User: The target is the sn-glycerol-3-phosphate transport ATP-binding protein UgpC from Actinomycetes.
Target sequence: MSTRSQISGLQRRLGTTTVYVTHDQVEAMTMGDRVAVLKDGVLQQVDTPRALYDDPVNTFVATFIGAPAMNLIDAAVAHGVVRAPDLAIPVPDPAAERVLVGVRPESWDVASIGTPGSLTVHVELVEELGFESFVYATPVDQRGWSSRAPRIVFRTDRRTAVRVGESLAIVPHSQEVRLFNSRTETRLR
Starting binder: MRKPGNIYMLVFKDDDPDEEELKLQLRDAIKDYYDDDRKDKEVDRIVSVIKELVSTGDKNIVVAIDH

In silico complex, binder last:
Amino acid sequence: MSTRSQISGLQRRLGTTTVYVTHDQVEAMTMGDRVAVLKDGVLQQVDTPRALYDDPVNTFVATFIGAPAMNLIDAAVAHGVVRAPDLAIPVPDPAAERVLVGVRPESWDVASIGTPGSLTVHVELVEELGFESFVYATPVDQRGWSSRAPRIVFRTDRRTAVRVGESLAIVPHSQEVRLFNSRTETRLR
Amino acid sequence: MRKPGNIYMLVFKDDDPDEEELKLQLRDAIKDYYDDDRKDKEVDRIVSVIKELVSTGDKNIVVAIDH
């Protein structure tokens, strides 16, 4: 049990409340029962650490919370579906022509090139972390869309061999995708 | 009660935090982000949220700033 856990237990027995202010999201996510995220002094979201990670209200929270940051793709929409890149993700706003597609590193699967709804990437760097790896890869084709970061980051386990210089396809877990309005950058449901 | 590293900490004895001290600490913590009057309105809004969270039993509340 860490020193922080021991302090939290004592606080509950004594009926005290502690407010911490930090610019370190790792500290916030480990210390807080609830975390209030500010951008330029303006309150963005107040939730549990888990809810901030899983259900960010906008792209600022989505990229501030979590390391590596959520991947954000500025995508083209046709007939209510993400088509560039052709991820075939339904968009709840039928009038939208563009959307921001958010995918956490752990929310991709590696697939064969040519798999429907996939994104083809070129692997530039692999960080080995024991049972898992973080892979940094550049999209092969960005016609009509762009990635906010120059590299897409995804996680693999050690049973999925990925090599620098390899091209492969990745497909997002459809239920773990988060969509954001392309202009306001606020979460679409 | 200065900025030791990047963490400010304020401890309250009961479920009703000292609102004025909390406002002072929050104003100090965020002063370098903004110089406009919106800062005071946001501090009031954050304090209101903290008071609600304390009343529901949350004991460790973190204000995460984007510096």
């Amino acid at each position: 049990m860490s020193t922080r856990s021991q302090i939290s237990g004592l606080q509950r027995r004594l009926g005290t409340t502690t407010v911490y202010v930090t610019h370190d999201q790792v500290e916030a996510m480990t210390m807080g029962d609830r975390v209030a995220v500010l951008k330029d002094g303006v309150l963005q979201q107040v939730d549990t650490p888990r809810a901030l990670y899983d259900d960010p209200v906008n792209t600022f929270v989505a990229t501030f919370i979590g390391a590596p940051a959520m991947n954000l793709i500025d995508a083209a929409v046709a007939h209510g579906v993400v088509r560039a890149p052709d991820l075939a993700i339904p968009v709840p706003d039928p009038a939208a022509e563009r959307v921001l597609v958010g995918v956490r590193p752990e929310s991709w699967d590696v697939a064969s090139i040519g798999t429907p709804g996939s994104l083809t990437v070129h692997v530039e760097l692999v960080e080995e972390l024991g049972f898992e790896s973080f892979v940094y890869a550049t999209p092969v084709d960005q016609r009509g869309w762009s990635s906010r970061a120059p590299r897409i980051v995804f996680r693999t386990d050690r049973r999925t061999a990925v090599r620098v210089g390899e091209s492969l396809a990745i497909v997002p877990h459809s239920q773990e995708v988060r969509l954001f309005n392309s202009r306001t950058e606020t979460r679409l449901r | 009660m200065r900025k030791p590293g990047n963490i400010y900490m304020l401890v309250f004895k009961d479920d009703d935090p000292d609102e004025e001290e909390l406002k002072l600490q929050l104003r100090d913590a965020i002063k370098d982000y903004y110089d406009d009057d919106r800062k005071d309105k946001e501090v009031d809004r954050i304090v209101s949220v903290i008071k609600e969270l304390v009343s529901t039993g949350d004991k460790n509340i973190v204000v995460a700033i984007d510096h």
All structures and binding changes here are computed predictions, unconfirmed by measurement.

Which is predicted to bind more tightly, the Y8W/A64L mutant or the starting binder?

Model: The mutant, which becomes the running best. On the binder's second strand, A64 touches target F64, while the larger leucine also reaches T22 through Q25, A28, V35 and V37, plausibly filling a pocket. Binder W8 keeps its backbone hydrogen bond to target V21 but loses the packing there. Neither mutation is tested alone.

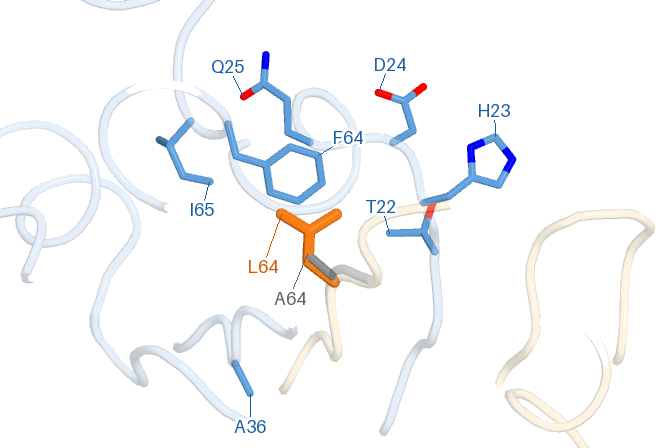
A64L beside target T22, H23, D24, Q25 and F64, with the old side chain gray, the new orange and the target blue. Throughout, dashed lines are the polar contacts of just the one model drawn; the text follows the consensus of the predictions, so the two can differ.

User: Is I7V/K59R/V63I/I65L expected to bind less well than the running best?

Model: No, comparable binding is expected, and the running best stays. Binder I63 adds contact with target V21, and L65 with L38, but V7 trades Y20 and E27 for T22. Binder R59 keeps lysine's backbone bonds. Gains and losses may cancel.

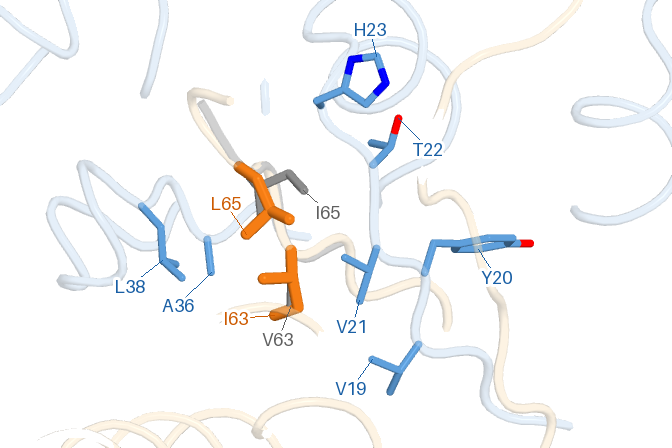
V63I and I65L near target V21, H23 and L38.

User: Up, down or flat: what does R45N do to predicted binding?

Model: Down, so it is dropped. On the binder's second helix, arginine lies against target L43. The shorter asparagine hydrogen-bonds to the backbone of target G41 instead, which here seems not to repay the lost packing.

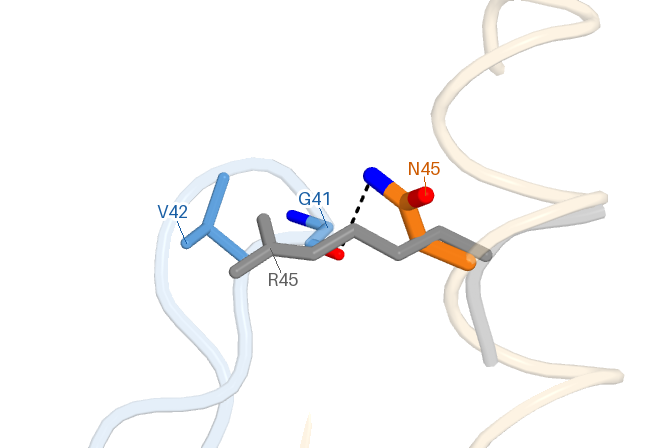
R45N near target G41 and V42, with the old binder laid onto the new pose.

User: Which is expected to bind more tightly, I7V/N60Y or the running best?

Model: The running best, by a wide predicted margin. Binder Y60 touches target T18 but loses asparagine's hydrogen bond to S8, and V7 loses target E27. Since I7V also appears in the earlier neutral mutant, a bulky ring at this polar site is the likelier culprit.

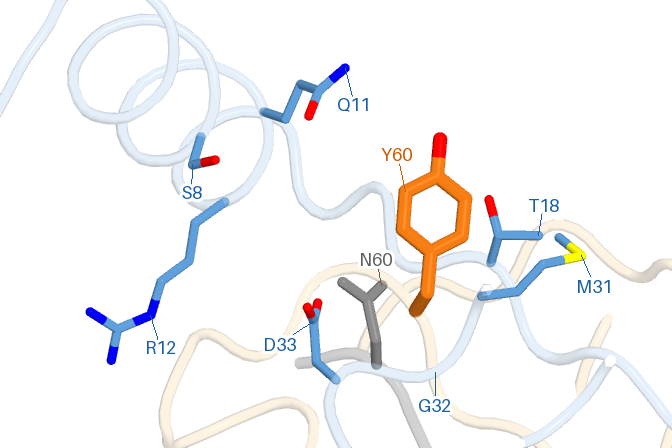
N60Y among target S8, Q11, T18 and D33.

User: Is weaker binding predicted for L10M/F12H/D58K/I61H?

Model: Yes, far weaker binding is predicted, and the mutant cannot be placed reliably. In the running best, binder L10, F12 and I61 pair with the target strand from T17 to Y20, and D58 forms a salt bridge with target R34. Polar histidines and a reversed charge could both hurt.

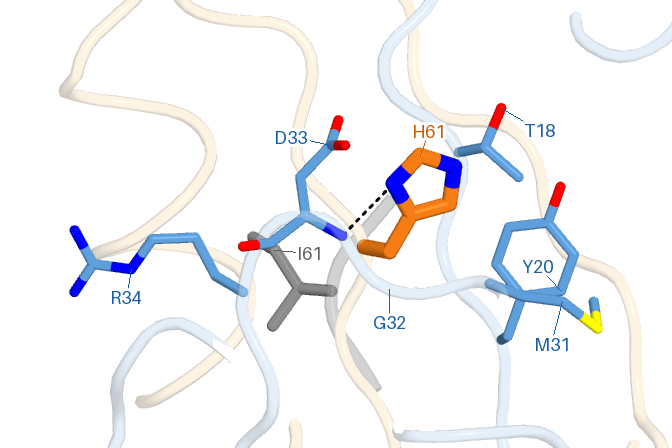
I61H near target T18 and Y20.

User: Does predicted binding go up, down or stay flat with D58T/V63I?

Model: Up, and both are kept. Binder loop residue T58 gives up the salt bridge to target R34 but removes a negative charge beside target D33. Binder I63 rests on target V19 and V21, where valine touches L38. Less repulsion and fuller hydrophobic packing may both contribute.

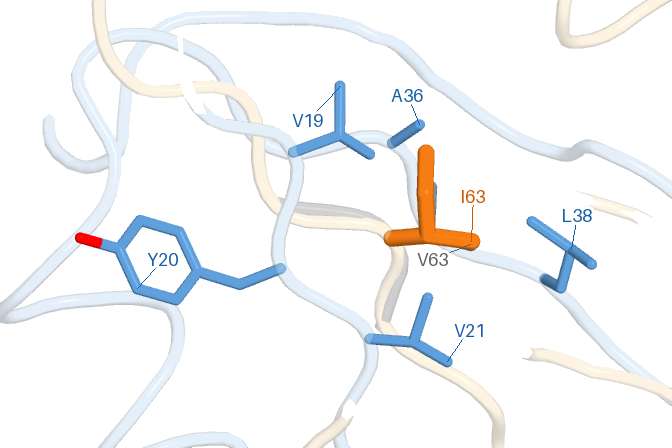
V63I near target V19, V21 and L38.

User: Between E42Y and the running best, which is the tighter predicted binder?

Model: E42Y, which carries forward. Both side chains, on the binder's second helix, touch target G41, so their contacts do not explain the gain. Removing a negative charge near target D40 might help.

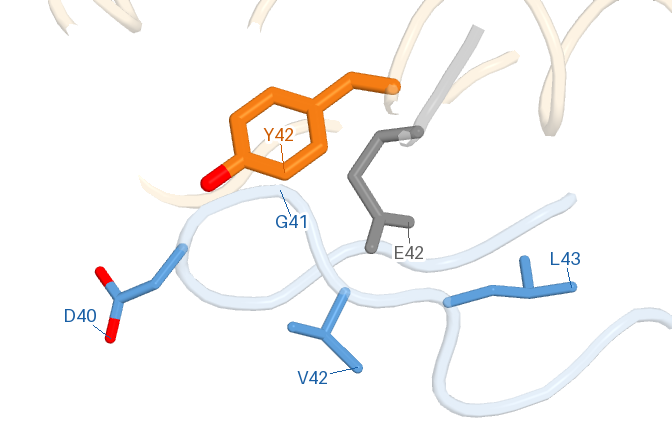
E42Y beside target D40, G41, V42 and L43.

User: Is I7V/K13D expected to bind less well than the running best?

Model: Yes, weaker binding is predicted. Binder V7 keeps target Y20 but no longer reaches E27 or M31. On the binder's first strand, K13 hydrogen-bonds to the backbone of target L14, whereas aspartate finds no lasting partner. Either loss could matter.

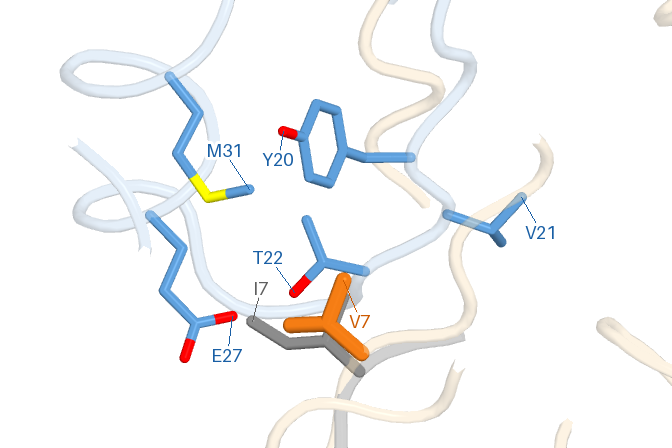
I7V near target Y20, E27 and M31.

User: Up, down or flat for L53V/V54I?

Model: Sharply down, in the prediction. On the binder's second helix, V53 retains target R34 but loses leucine's contact with V46, while I54 still touches target T17. Shorter reach may be responsible, and valine also suits helices less well than leucine.

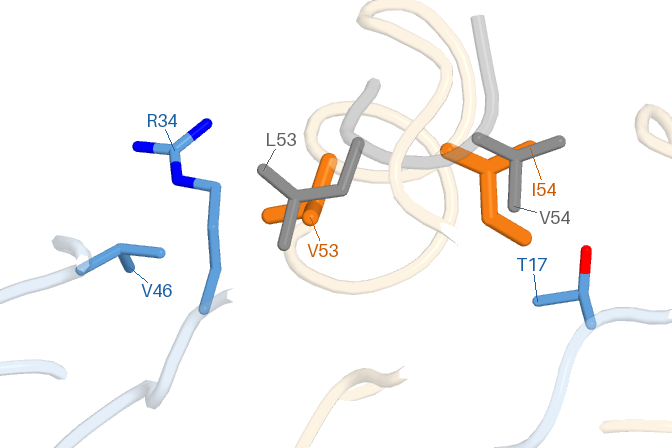
L53V and V54I near target T17, R34 and V46.

User: Which does the prediction favor, I7V/I63L/I65V/D66N or the running best?

Model: The running best, by far. Binder V7 again loses target E27 and M31, L63 trades L38 for V19, and V65 trades V21 for H23. Binder N66 replaces a like-charge pairing with a hydrogen bond to target D40, so the disturbed hydrophobic packing is the more plausible cost.

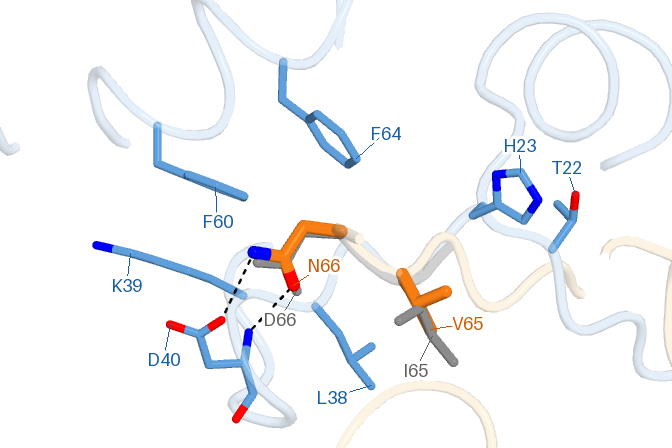
D66N and I65V near target H23, K39 and D40.

User: Is Y42F/T58D expected to weaken binding?

Model: Yes, a large drop is expected, even though binder D58 regains the salt bridge with target R34. Binder F42, lacking tyrosine's hydroxyl, shifts from target G41 to D40. The missing hydroxyl or the restored charge near target D33 could be responsible.

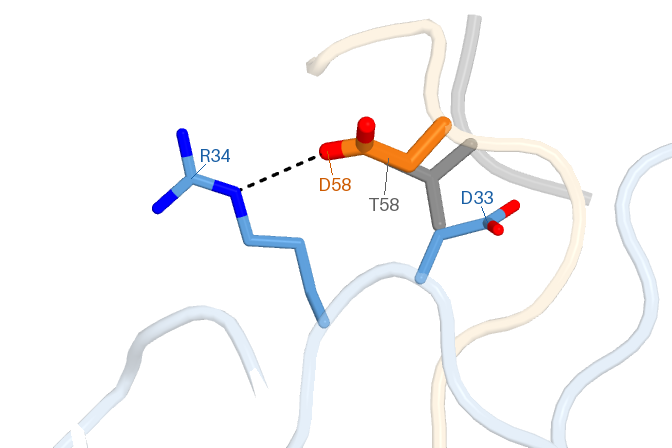
T58D beside target D33 and R34.

User: Is the prediction up, down or flat for L64N/I65L?

Model: Steeply down, with no dependable bound structure. In the running best, binder L64 nestles among target A28, V35, V37 and F64, and I65 touches V21. Burying polar asparagine there is probably costly, while I65L appears tolerated in the earlier neutral mutant.

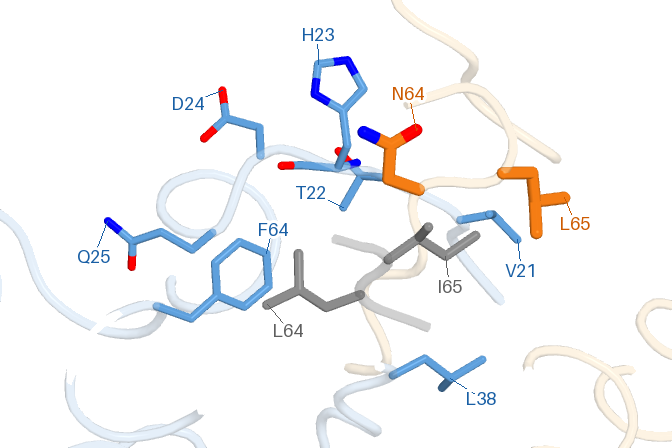
L64N and I65L near target V21, T22 and F64, laid onto the earlier design's pose.

User: Which is modelled to bind more tightly, I7Q or the running best?

Model: The running best is predicted to. In the binder's opening loop, glutamine keeps target M31 and gains T22, but loses Y20 and E27. A hydrophobic side chain seems better suited to the ring of target Y20.

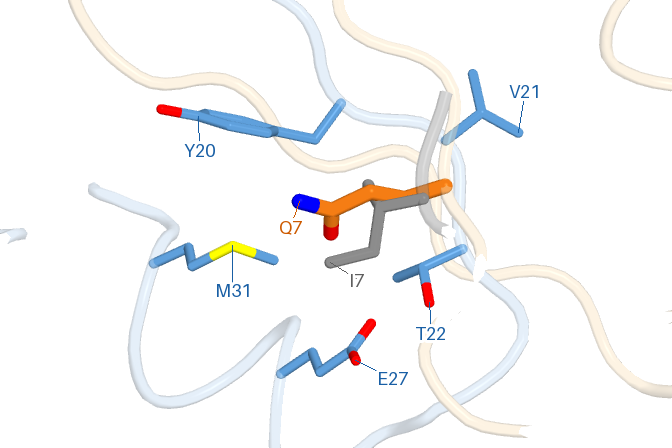
I7Q near target Y20, T22, E27 and M31.

User: Is weaker binding expected from K13R/D14E/I63N/L64F?

Model: Yes, much weaker binding is predicted, and the mutant's placement is uncertain. In the running best, binder K13 and D14 hydrogen-bond along target L14 to T17, and I63 touches V21 and L38. Asparagine may suit that hydrophobic patch poorly, and phenylalanine may overfill the pocket holding binder L64.

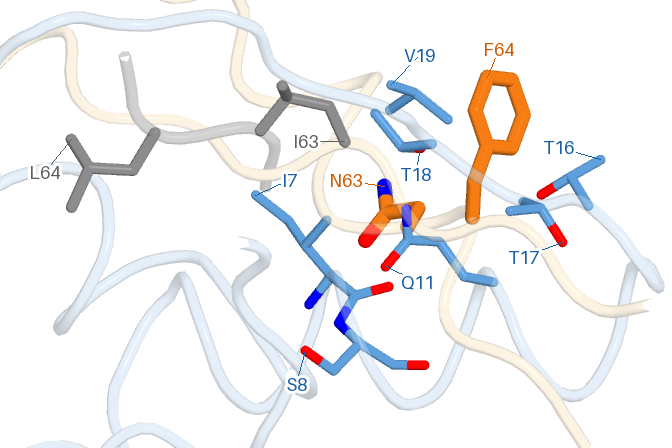
L64F and I63N, laid onto the earlier design's pose, with target S8, Q11 and T16 through V19.

User: Up, down or flat: how does L10I/D14S/R45N/H67A affect predicted binding?

Model: Up, and all are kept. Binder loop residue S14 keeps aspartate's bonds to target T17 and adds hydrogen bonds to the G15 and T16 backbone. Binder I10 still pairs with target V19, and A67 settles against H23, which histidine only grazes. R45N may cost less now, since arginine's contact with target L43 is already faint and binder V49 takes it up. No single mutation can be credited.

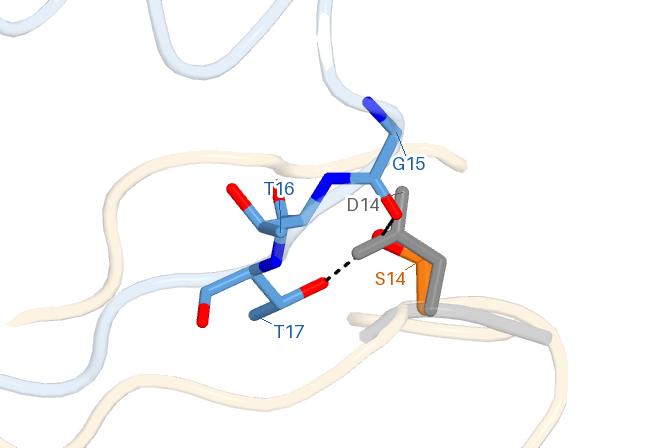
D14S beside target G15, T16 and T17.

User: Which design is best overall, and what does this target want?

Model: That last mutant, predicted to bind far better than the start, with a confidently modelled interface.
Final binder: MRKPGNIWMIVFKSDDPDEEELKLQLRDAIKDYYDDDRKDKYVDNIVSVIKELVSTGTKNIVILIDA

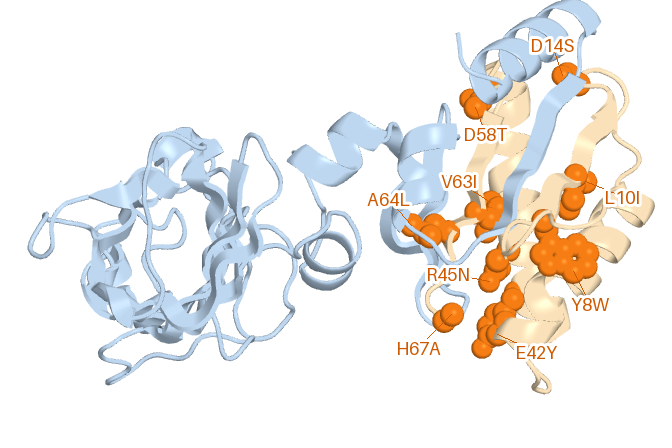
The final complex, with the target pale blue, the binder pale orange and changed side chains as orange spheres.

The predictions favor binder strands at positions 8 to 12 and 60 to 65 pairing with target T17 to T22 and R34 to L38. Along the binder, they favor leucine in the pocket at 64, isoleucine at 7 and 63, leucine at 53, asparagine at 60 for target S8, tyrosine at 42, neutral threonine at 58 and serine at 14. They disfavor polar residues at 7, 61, 63 and 64, large rings at 60 and 64, a shorter side chain at 53, and charge at 58. Most of these preferences are inferred from combined mutations; tyrosine over glutamate at 42 and isoleucine over glutamine at 7 rest on single changes.